Researcher: A leucine sits beside a glutamate on a loop of our target, the head-to-tail connector complex protein, offering a greasy surface next to a negative charge. The target sequence is: MSQWDEVVEVYSAVENTDGIYAKRDWTGPVLVLSSRASVQPDRNFEMRSPERDLAQERLHVYLPYTELVDDQHRVKWRGDWYEVDGPPDLWPYGSTRHTHLIIWRAKNG

The starting design, a three-helix minibinder, is: SKLSPEEAEEYKRMIQYFSRAFQELLEEIGDDEEMRREIREILKELLNVAKFERAKARAERFIEEYRRLLQ

Structure prediction before any mutation:
Amino acid sequence: MSQWDEVVEVYSAVENTDGIYAKRDWTGPVLVLSSRASVQPDRNFEMRSPERDLAQERLHVYLPYTELVDDQHRVKWRGDWYEVDGPPDLWPYGSTRHTHLIIWRAKNG
Amino acid sequence: SKLSPEEAEEYKRMIQYFSRAFQELLEEIGDDEEMRREIREILKELLNVAKFERAKARAERFIEEYRRLLQ
């Protein structure tokens, strides 16, 4: 079985700078990337912060190398929406080119 | 400042078109830092409705330029 056995979709809000406030509009997000991925629980978070693990799901996402994802995007996986936590880790060189994301969601919402 | 439903669907299709084209260039060329930086900049502008028409023209020229370099 390949380690890229999940599919994730990365979405961006639409921005409009005509207003006084530069707001990201999440009522009509646009798909930026649909990609194969490996999705794994954040084992360190589960072990270090078990009480927060009850309130929040945190995952590592590994996908083929891309520059198209940033920390303002949201990820849809298995029908749930996740936020990207911090800048992606980019590995643009070598035989194992990939991008690594940390994503999270609130479990109660 | 809001798009009609038809305009929103066309906008989404065009974003997906350019994103796919950029991803193909990233896979083909790989180690061009200037290309990677420009892709990020252009995509950010494409995702801003107020800048979209200029960004579209910039994206088209960028893609044409890099595809010529691959020949």

Modeller: All the structures and outcomes here are computed, with nothing measured at the bench. The parent means the best design so far.

Researcher: Take L47Y + A50V. L47, in helix 2, rests on target S12 and pairs backbones with target E15, while A50, in helix 3, grazes target N16, T17 and D18. Is this a weaker or stronger partner?

Modeller: Much weaker, by prediction. Y47 adds target V32, but the binder loses hydrogen bonds to the backbone of target Y65 and to target R97. Perhaps the added bulk shifts the binder.

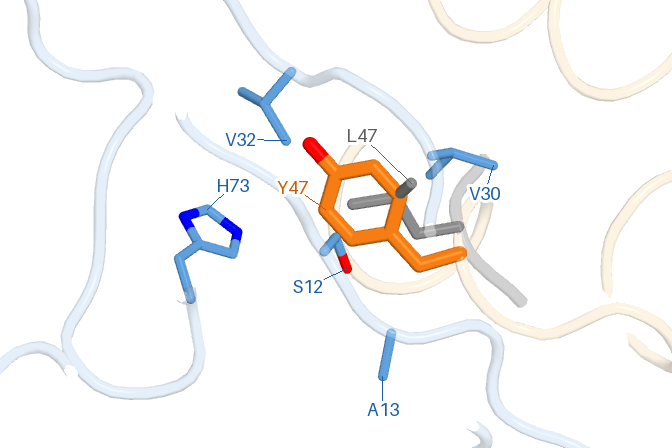
L47Y near target S12, V30 and V32, with the old side chain gray, the new one orange and target residues blue. Only one of the repeated predictions is pictured each time, with dashes for its possible hydrogen bonds; only those that persist from model to model count as bonds in the text.

Researcher: In F22L + N48E, helix 1's F22 brushes target L68, and loop residue N48 lies against target E15. Is this a stronger binder?

Modeller: No, it is predicted to be far weaker, with no reliable placement. Putting an acid beside target E15 may cause repulsion, though F22L could contribute.

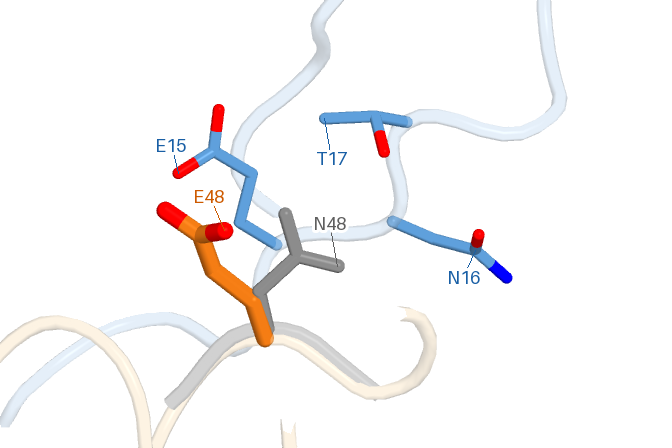
N48E overlaid on the parent's pose, with target E15, N16 and T17.

Researcher: L26, in helix 1, touches target Y65, E67 and L68, and its backbone bonds to target R97, which loop residue G30 skims. Is L26W + G30Y predicted to strengthen or weaken binding?

Modeller: To weaken it. Y30 meets target R97 and W26 gains target T66, but W26 gives up target L68 and the backbone bond. The rings may fit this loop awkwardly.

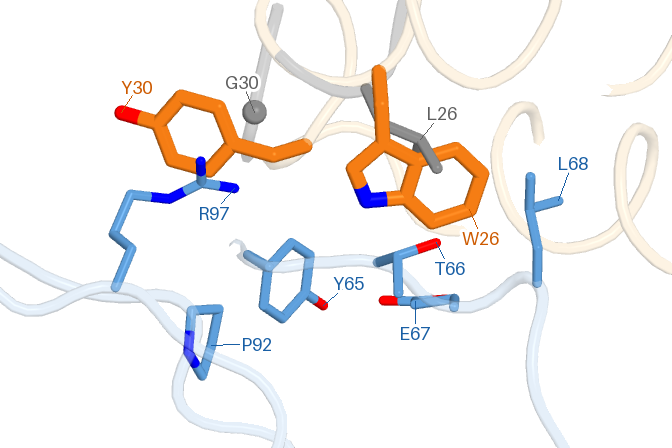
L26W + G30Y with target Y65, T66, E67, L68 and R97.

Researcher: R40, in helix 2, forms a salt bridge with target E67, and V49, in helix 3, pairs backbones with target E15. How would R40Y + V49I change the interaction?

Modeller: It would weaken it greatly in the model, which finds no convincing pose. Tyrosine cannot replace arginine's charge, a plausible cause, although V49I is untested alone.

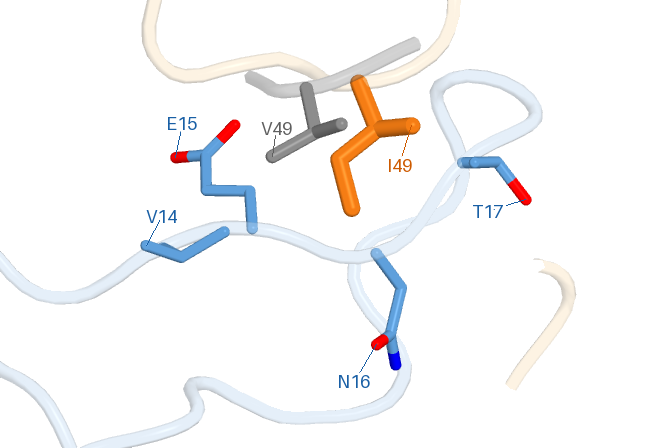
V49I with target V14, E15, N16 and T17.

Researcher: Q23, in helix 1, hydrogen-bonds to target T66 and the backbone of target Y65, and R40 has its salt bridge. Weaker or stronger: the binder with Q23M + R40V?

Modeller: Weaker, as predicted. M23 reaches target L33 and L68, and V40 still touches target E67, but neither can make the old polar links. Hydrophobic contact seems an inadequate substitute.

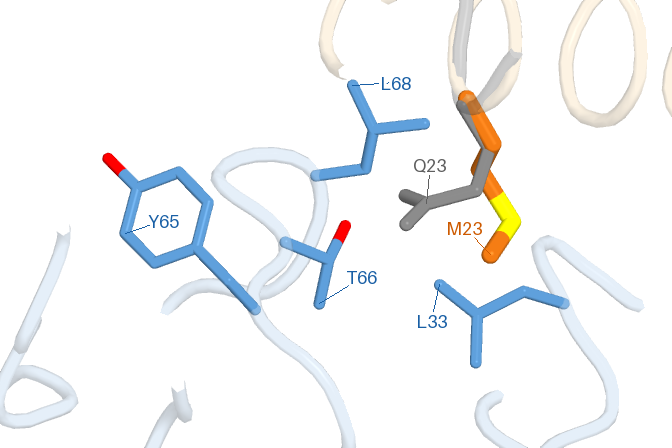
Q23M with target L33, Y65, T66 and L68.

Researcher: K12, in helix 1, only skirts target G28, P29 and V30, and A50 is similarly peripheral. Compare K12Y + A50S with the parent: which binds more tightly?

Modeller: The parent, by a wide predicted margin. The variant has no dependable pose, which such faint original contacts don't explain.

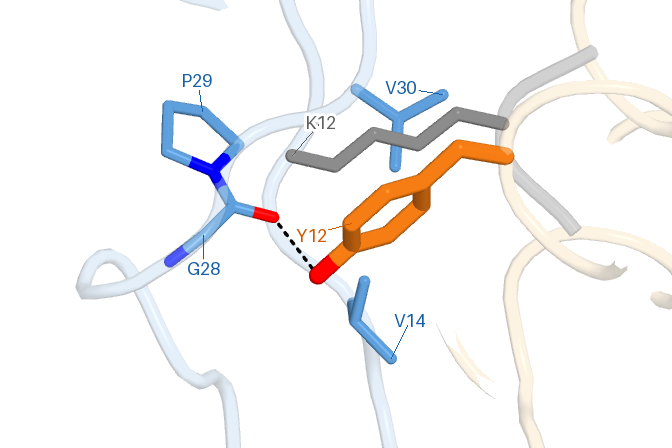
K12Y with target V14, G28, P29 and V30.

Researcher: Q23 and L26 both engage the loop carrying target Y65. Does Q23A + L26F make a weaker or stronger partner?

Modeller: A far weaker one, it appears from the model, and its position is uncertain. Alanine removes the hydrogen-bonding side chain while phenylalanine adds a rigid ring, and either could disturb the fit.

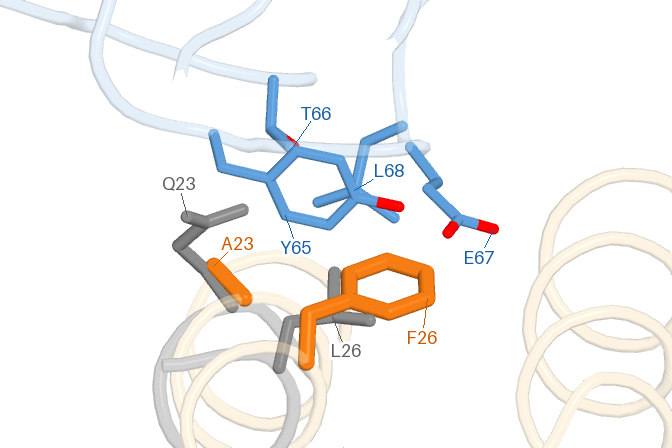
Q23A + L26F with target Y65, T66, E67 and L68.

Researcher: L26 and R40 both touch target E67. Is L26A + R40S a stronger binder?

Modeller: No, it is expected to be much weaker, with no clear docking. Shortening both probably sacrifices packing and charge pairing together.

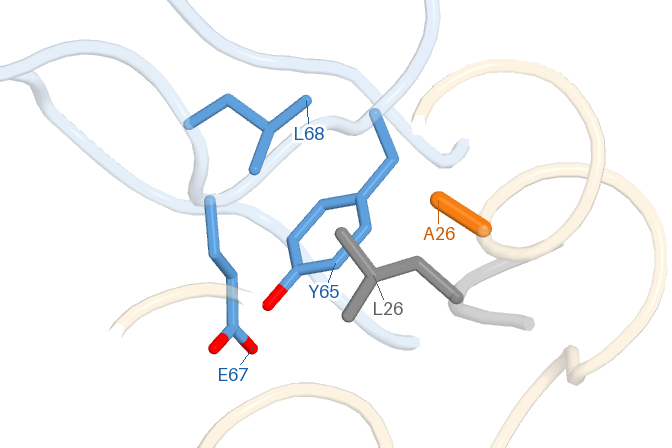
L26A with target Y65, E67 and L68.

Researcher: In helix 1, Y11 covers target V14 and V30, while S19 just reaches target V32 and L68. Should Y11V + S19T strengthen or weaken binding?

Modeller: It is predicted to weaken it sharply, leaving the arrangement unresolved. Valine may be too short to replace the ring, and both new residues are beta-branched, which helices tend to disfavor.

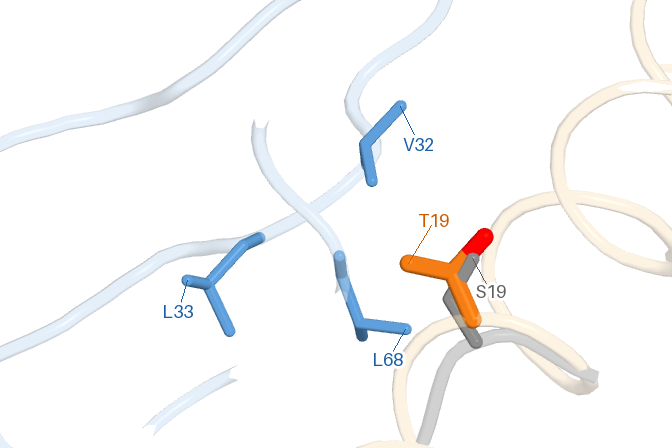
S19T overlaid on the parent's pose, with target V32, L33 and L68.

Researcher: N48 and V49 both meet target E15, one by packing and one through its backbone. How would N48Y + V49A change things?

Modeller: Modelled binding would fall steeply, and no pose is trustworthy. Backbone pairing needs no particular side chain, but these two residues may help position it.

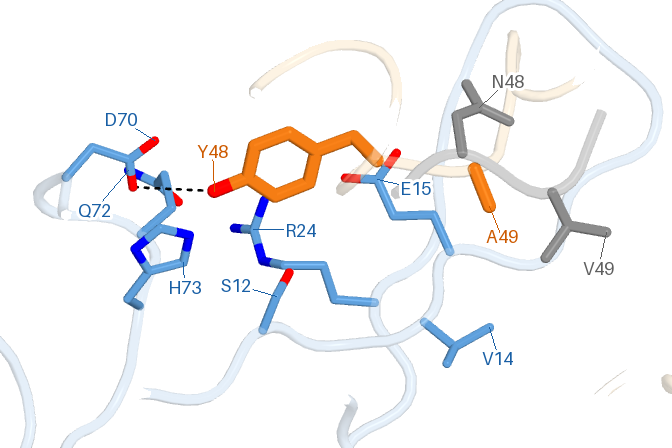
N48Y + V49A with target S12, V14, E15 and H73.

Researcher: Next is V49H + A50Q, where V49 bonds to the backbone of target E15 and A50 barely reaches the residues after it. Weaker or stronger?

Modeller: Far weaker, says the prediction, without a settled pose. Larger polar side chains might disturb the start of helix 3.

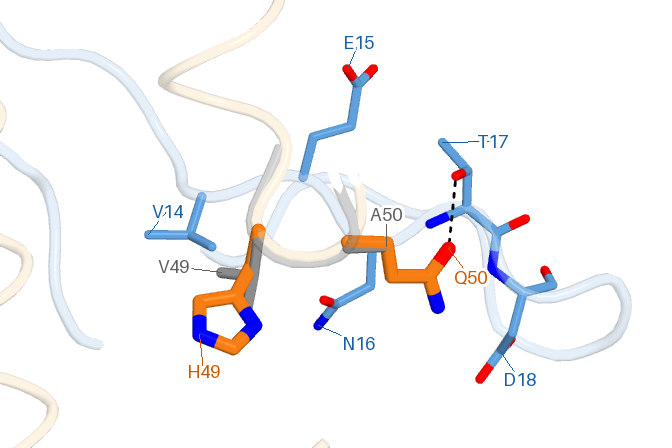
V49H + A50Q with target V14, E15, N16, T17 and D18.

Researcher: Q23 bonds to target Y65 and T66, and binder loop residue D31 leans on target Y93. Which binds more tightly, Q23F + D31A or the parent?

Modeller: The parent is predicted to, by far, and the variant cannot be placed with confidence. Losing glutamine's hydrogen bonds may matter again, but so may trimming D31.

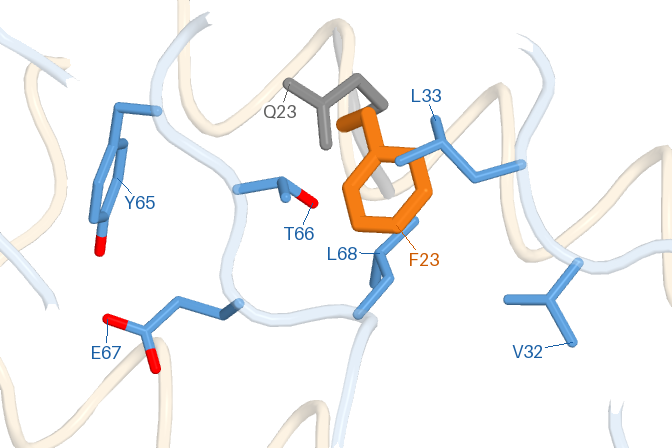
Q23F overlaid on the parent's pose, with target L33, Y65, T66 and L68.

Researcher: In helix 2, I39 grazes target L68 and L43 sits against it. Is I39L + L43I a weaker or stronger partner?

Modeller: Apparently neither in the model, so the parent stays. I43 has no steady target contact, but binder F22 now meets target L68 and binder L47 meets target V32, perhaps compensating.

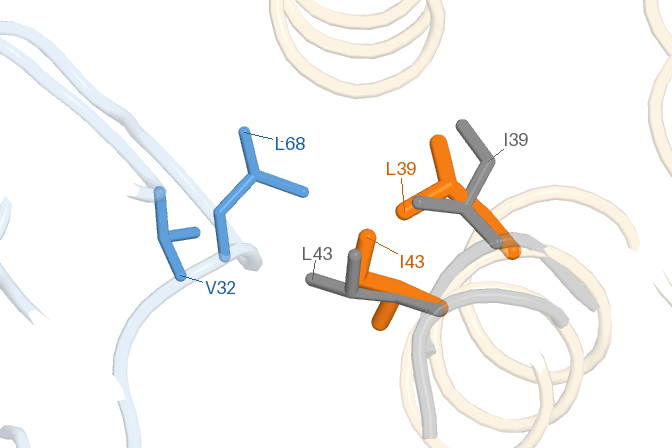
I39L + L43I with target V32 and L68.

Researcher: L26 lies on the loop around target E67, and L47 on target S12. Is L26Y + L47Q a stronger binder?

Modeller: No, predicted binding is much weaker and the pose is doubtful. Both leucines give way to more polar residues, which may suit their partly hydrophobic surroundings poorly.

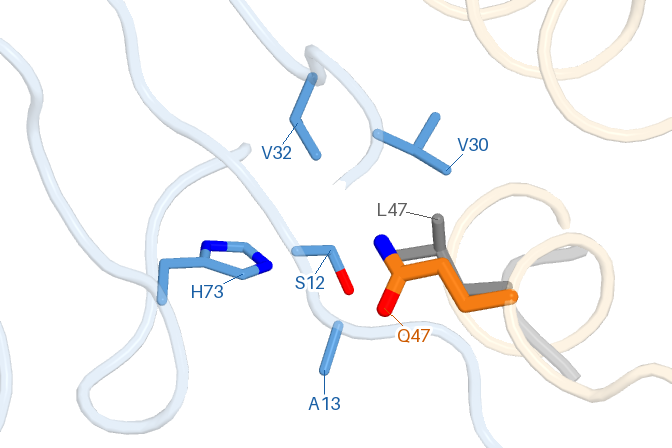
L47Q with target S12, A13, V30 and V32.

Researcher: Q16, in helix 1, rests on target L31, and S19 lightly touches target V32 and L68. Is Q16I + S19I predicted to strengthen or weaken binding?

Modeller: To weaken it greatly, with no credible pose. Isoleucines could crowd that target strand, and their side chains cannot hydrogen-bond to its backbone.

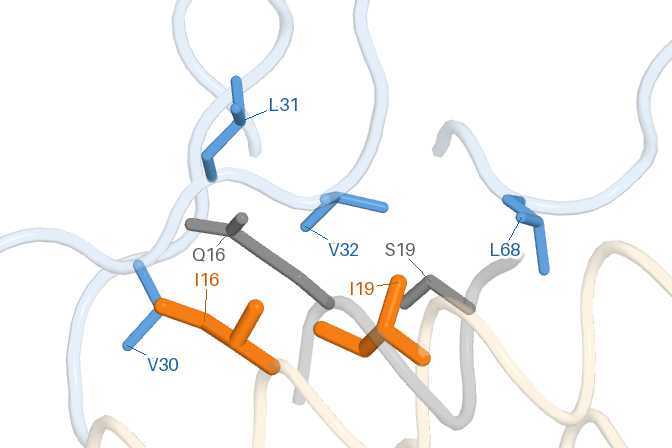
Q16I + S19I with target V30, L31, V32 and L68.

Researcher: L26 and L43 share target L68. How would L26K + L43I change the interaction?

Modeller: It would be much weaker by prediction, with no firm placement. L43I is tolerated alongside I39L, so suspicion falls on the lysine, whose charge might clash with target R97.

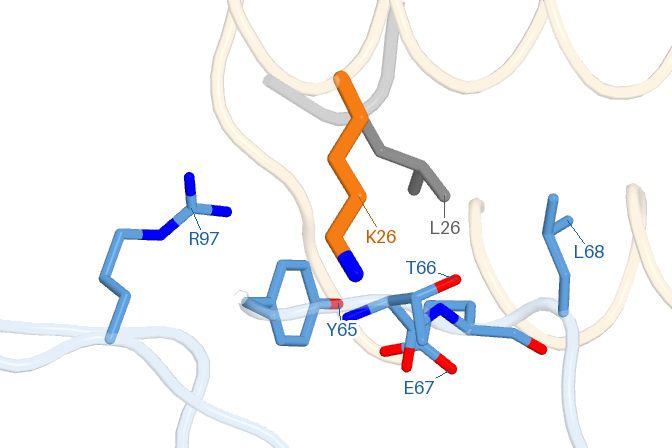
L26K overlaid on the parent's pose, with target Y65, E67, L68 and R97.

Researcher: R40 pairs with target E67, and L47 touches target S12 and E15. Weaker or stronger with R40Q + L47I?

Modeller: Far weaker, as computed, and the binding mode is unclear. Glutamine is polar but uncharged, so the missing salt bridge is a likely factor, though L47I may add to it.

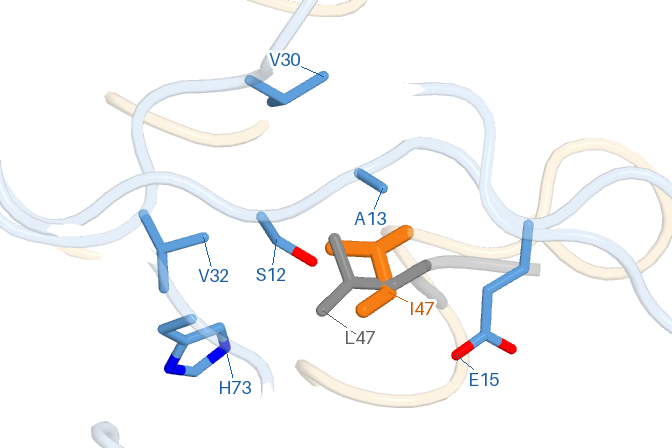
L47I with target S12, E15, V30 and V32.

Researcher: Now L26M + L43F. L26 touches target Y65, E67, L68 and R97, and L43 only target L68. Which binds more tightly, this or the parent?

Modeller: The variant, by a large predicted margin, so it becomes the parent. M26 keeps the old contacts and adds target T66, while F43 spans target V32 and L68. Binder F22 also settles on target L68, though binder Q23 loses its hydrogen bonds to target Y65 and T66. The ring probably fills a hydrophobic gap while flexible methionine adapts to the loop, but their shares can't be separated.

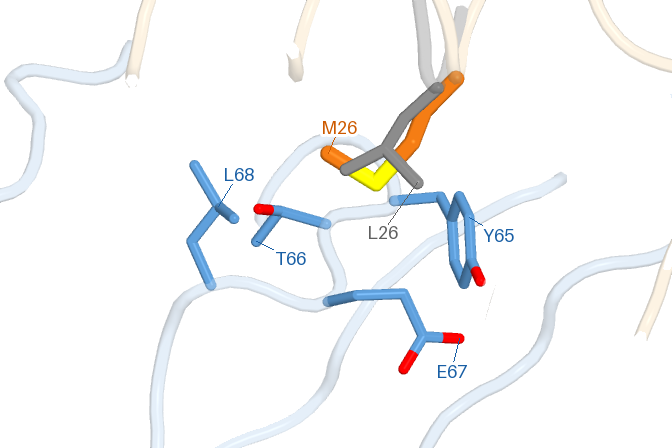
L26M with target Y65, T66, E67 and L68.

Researcher: A8, in helix 1, has no steady target contact, while M26 spreads from target Y65 to L68. Is A8M + M26V a weaker or stronger partner?

Modeller: Stronger, the model indicates, and both mutations are kept. M8 reaches target V14, while V26 retains only target Y65 and the backbone bond to target R97. Binder K12 now bonds to the backbone of target G28, and binder Q23 regains its bond to that of target Y65. Added packing and a slight reseating of helix 1 may explain it, with neither mutation isolated.

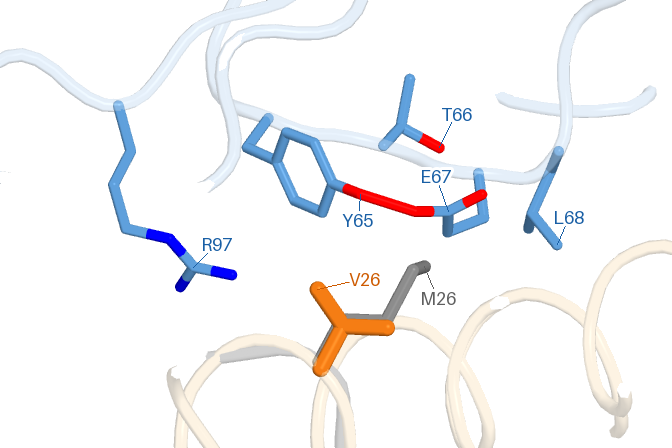
M26V with target Y65, T66, E67, L68 and R97.

Researcher: Which design is best overall?

Modeller: That one, carrying A8M + L26V + L43F. It has a confidently modelled interface and is predicted to bind far better than the start: SKLSPEEMEEYKRMIQYFSRAFQELVEEIGDDEEMRREIREIFKELLNVAKFERAKARAERFIEEYRRLLQ

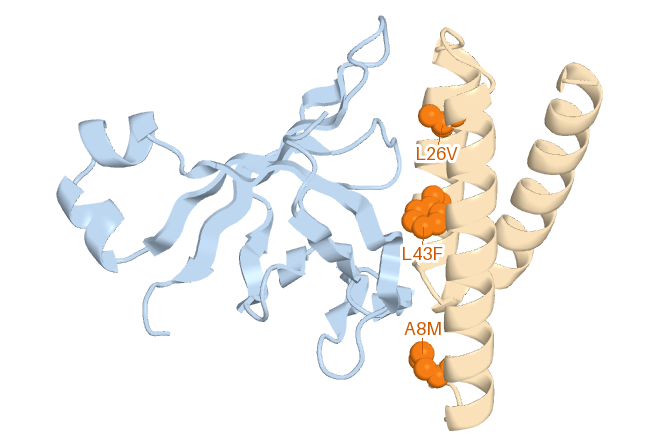
The final complex, with the target pale blue, the binder pale orange and side chains that differ from the start as orange spheres.

Researcher: What does this target want from a binder?

Modeller: The predictions favor hydrophobic cover over its strands and adjoining loop. Binder M8 takes target V14, binder Y11 and I15 take target V30, and binder F22 and F43 meet target L68, with F43 extending to target V32. At binder position 26, the better designs carry a medium-sized nonpolar residue.

Polar anchors surround that patch. Binder R36 and R40 pair with target E67, and binder Q23 bonds to target Y65 and T66. Binder K12, Q16 and S19 bond to the target backbone at G28, L31 and V32. At the edges, binder D31 bonds to target Y93, binder N48 to target T17, and binder V49 to the backbone of target E15.

The predictions disfavor removing R40's charge, making Q23 nonpolar, replacing L47 through A50, or putting an aromatic, lysine or alanine at position 26. Because every mutation comes paired with another, these are trends rather than verdicts on single residues.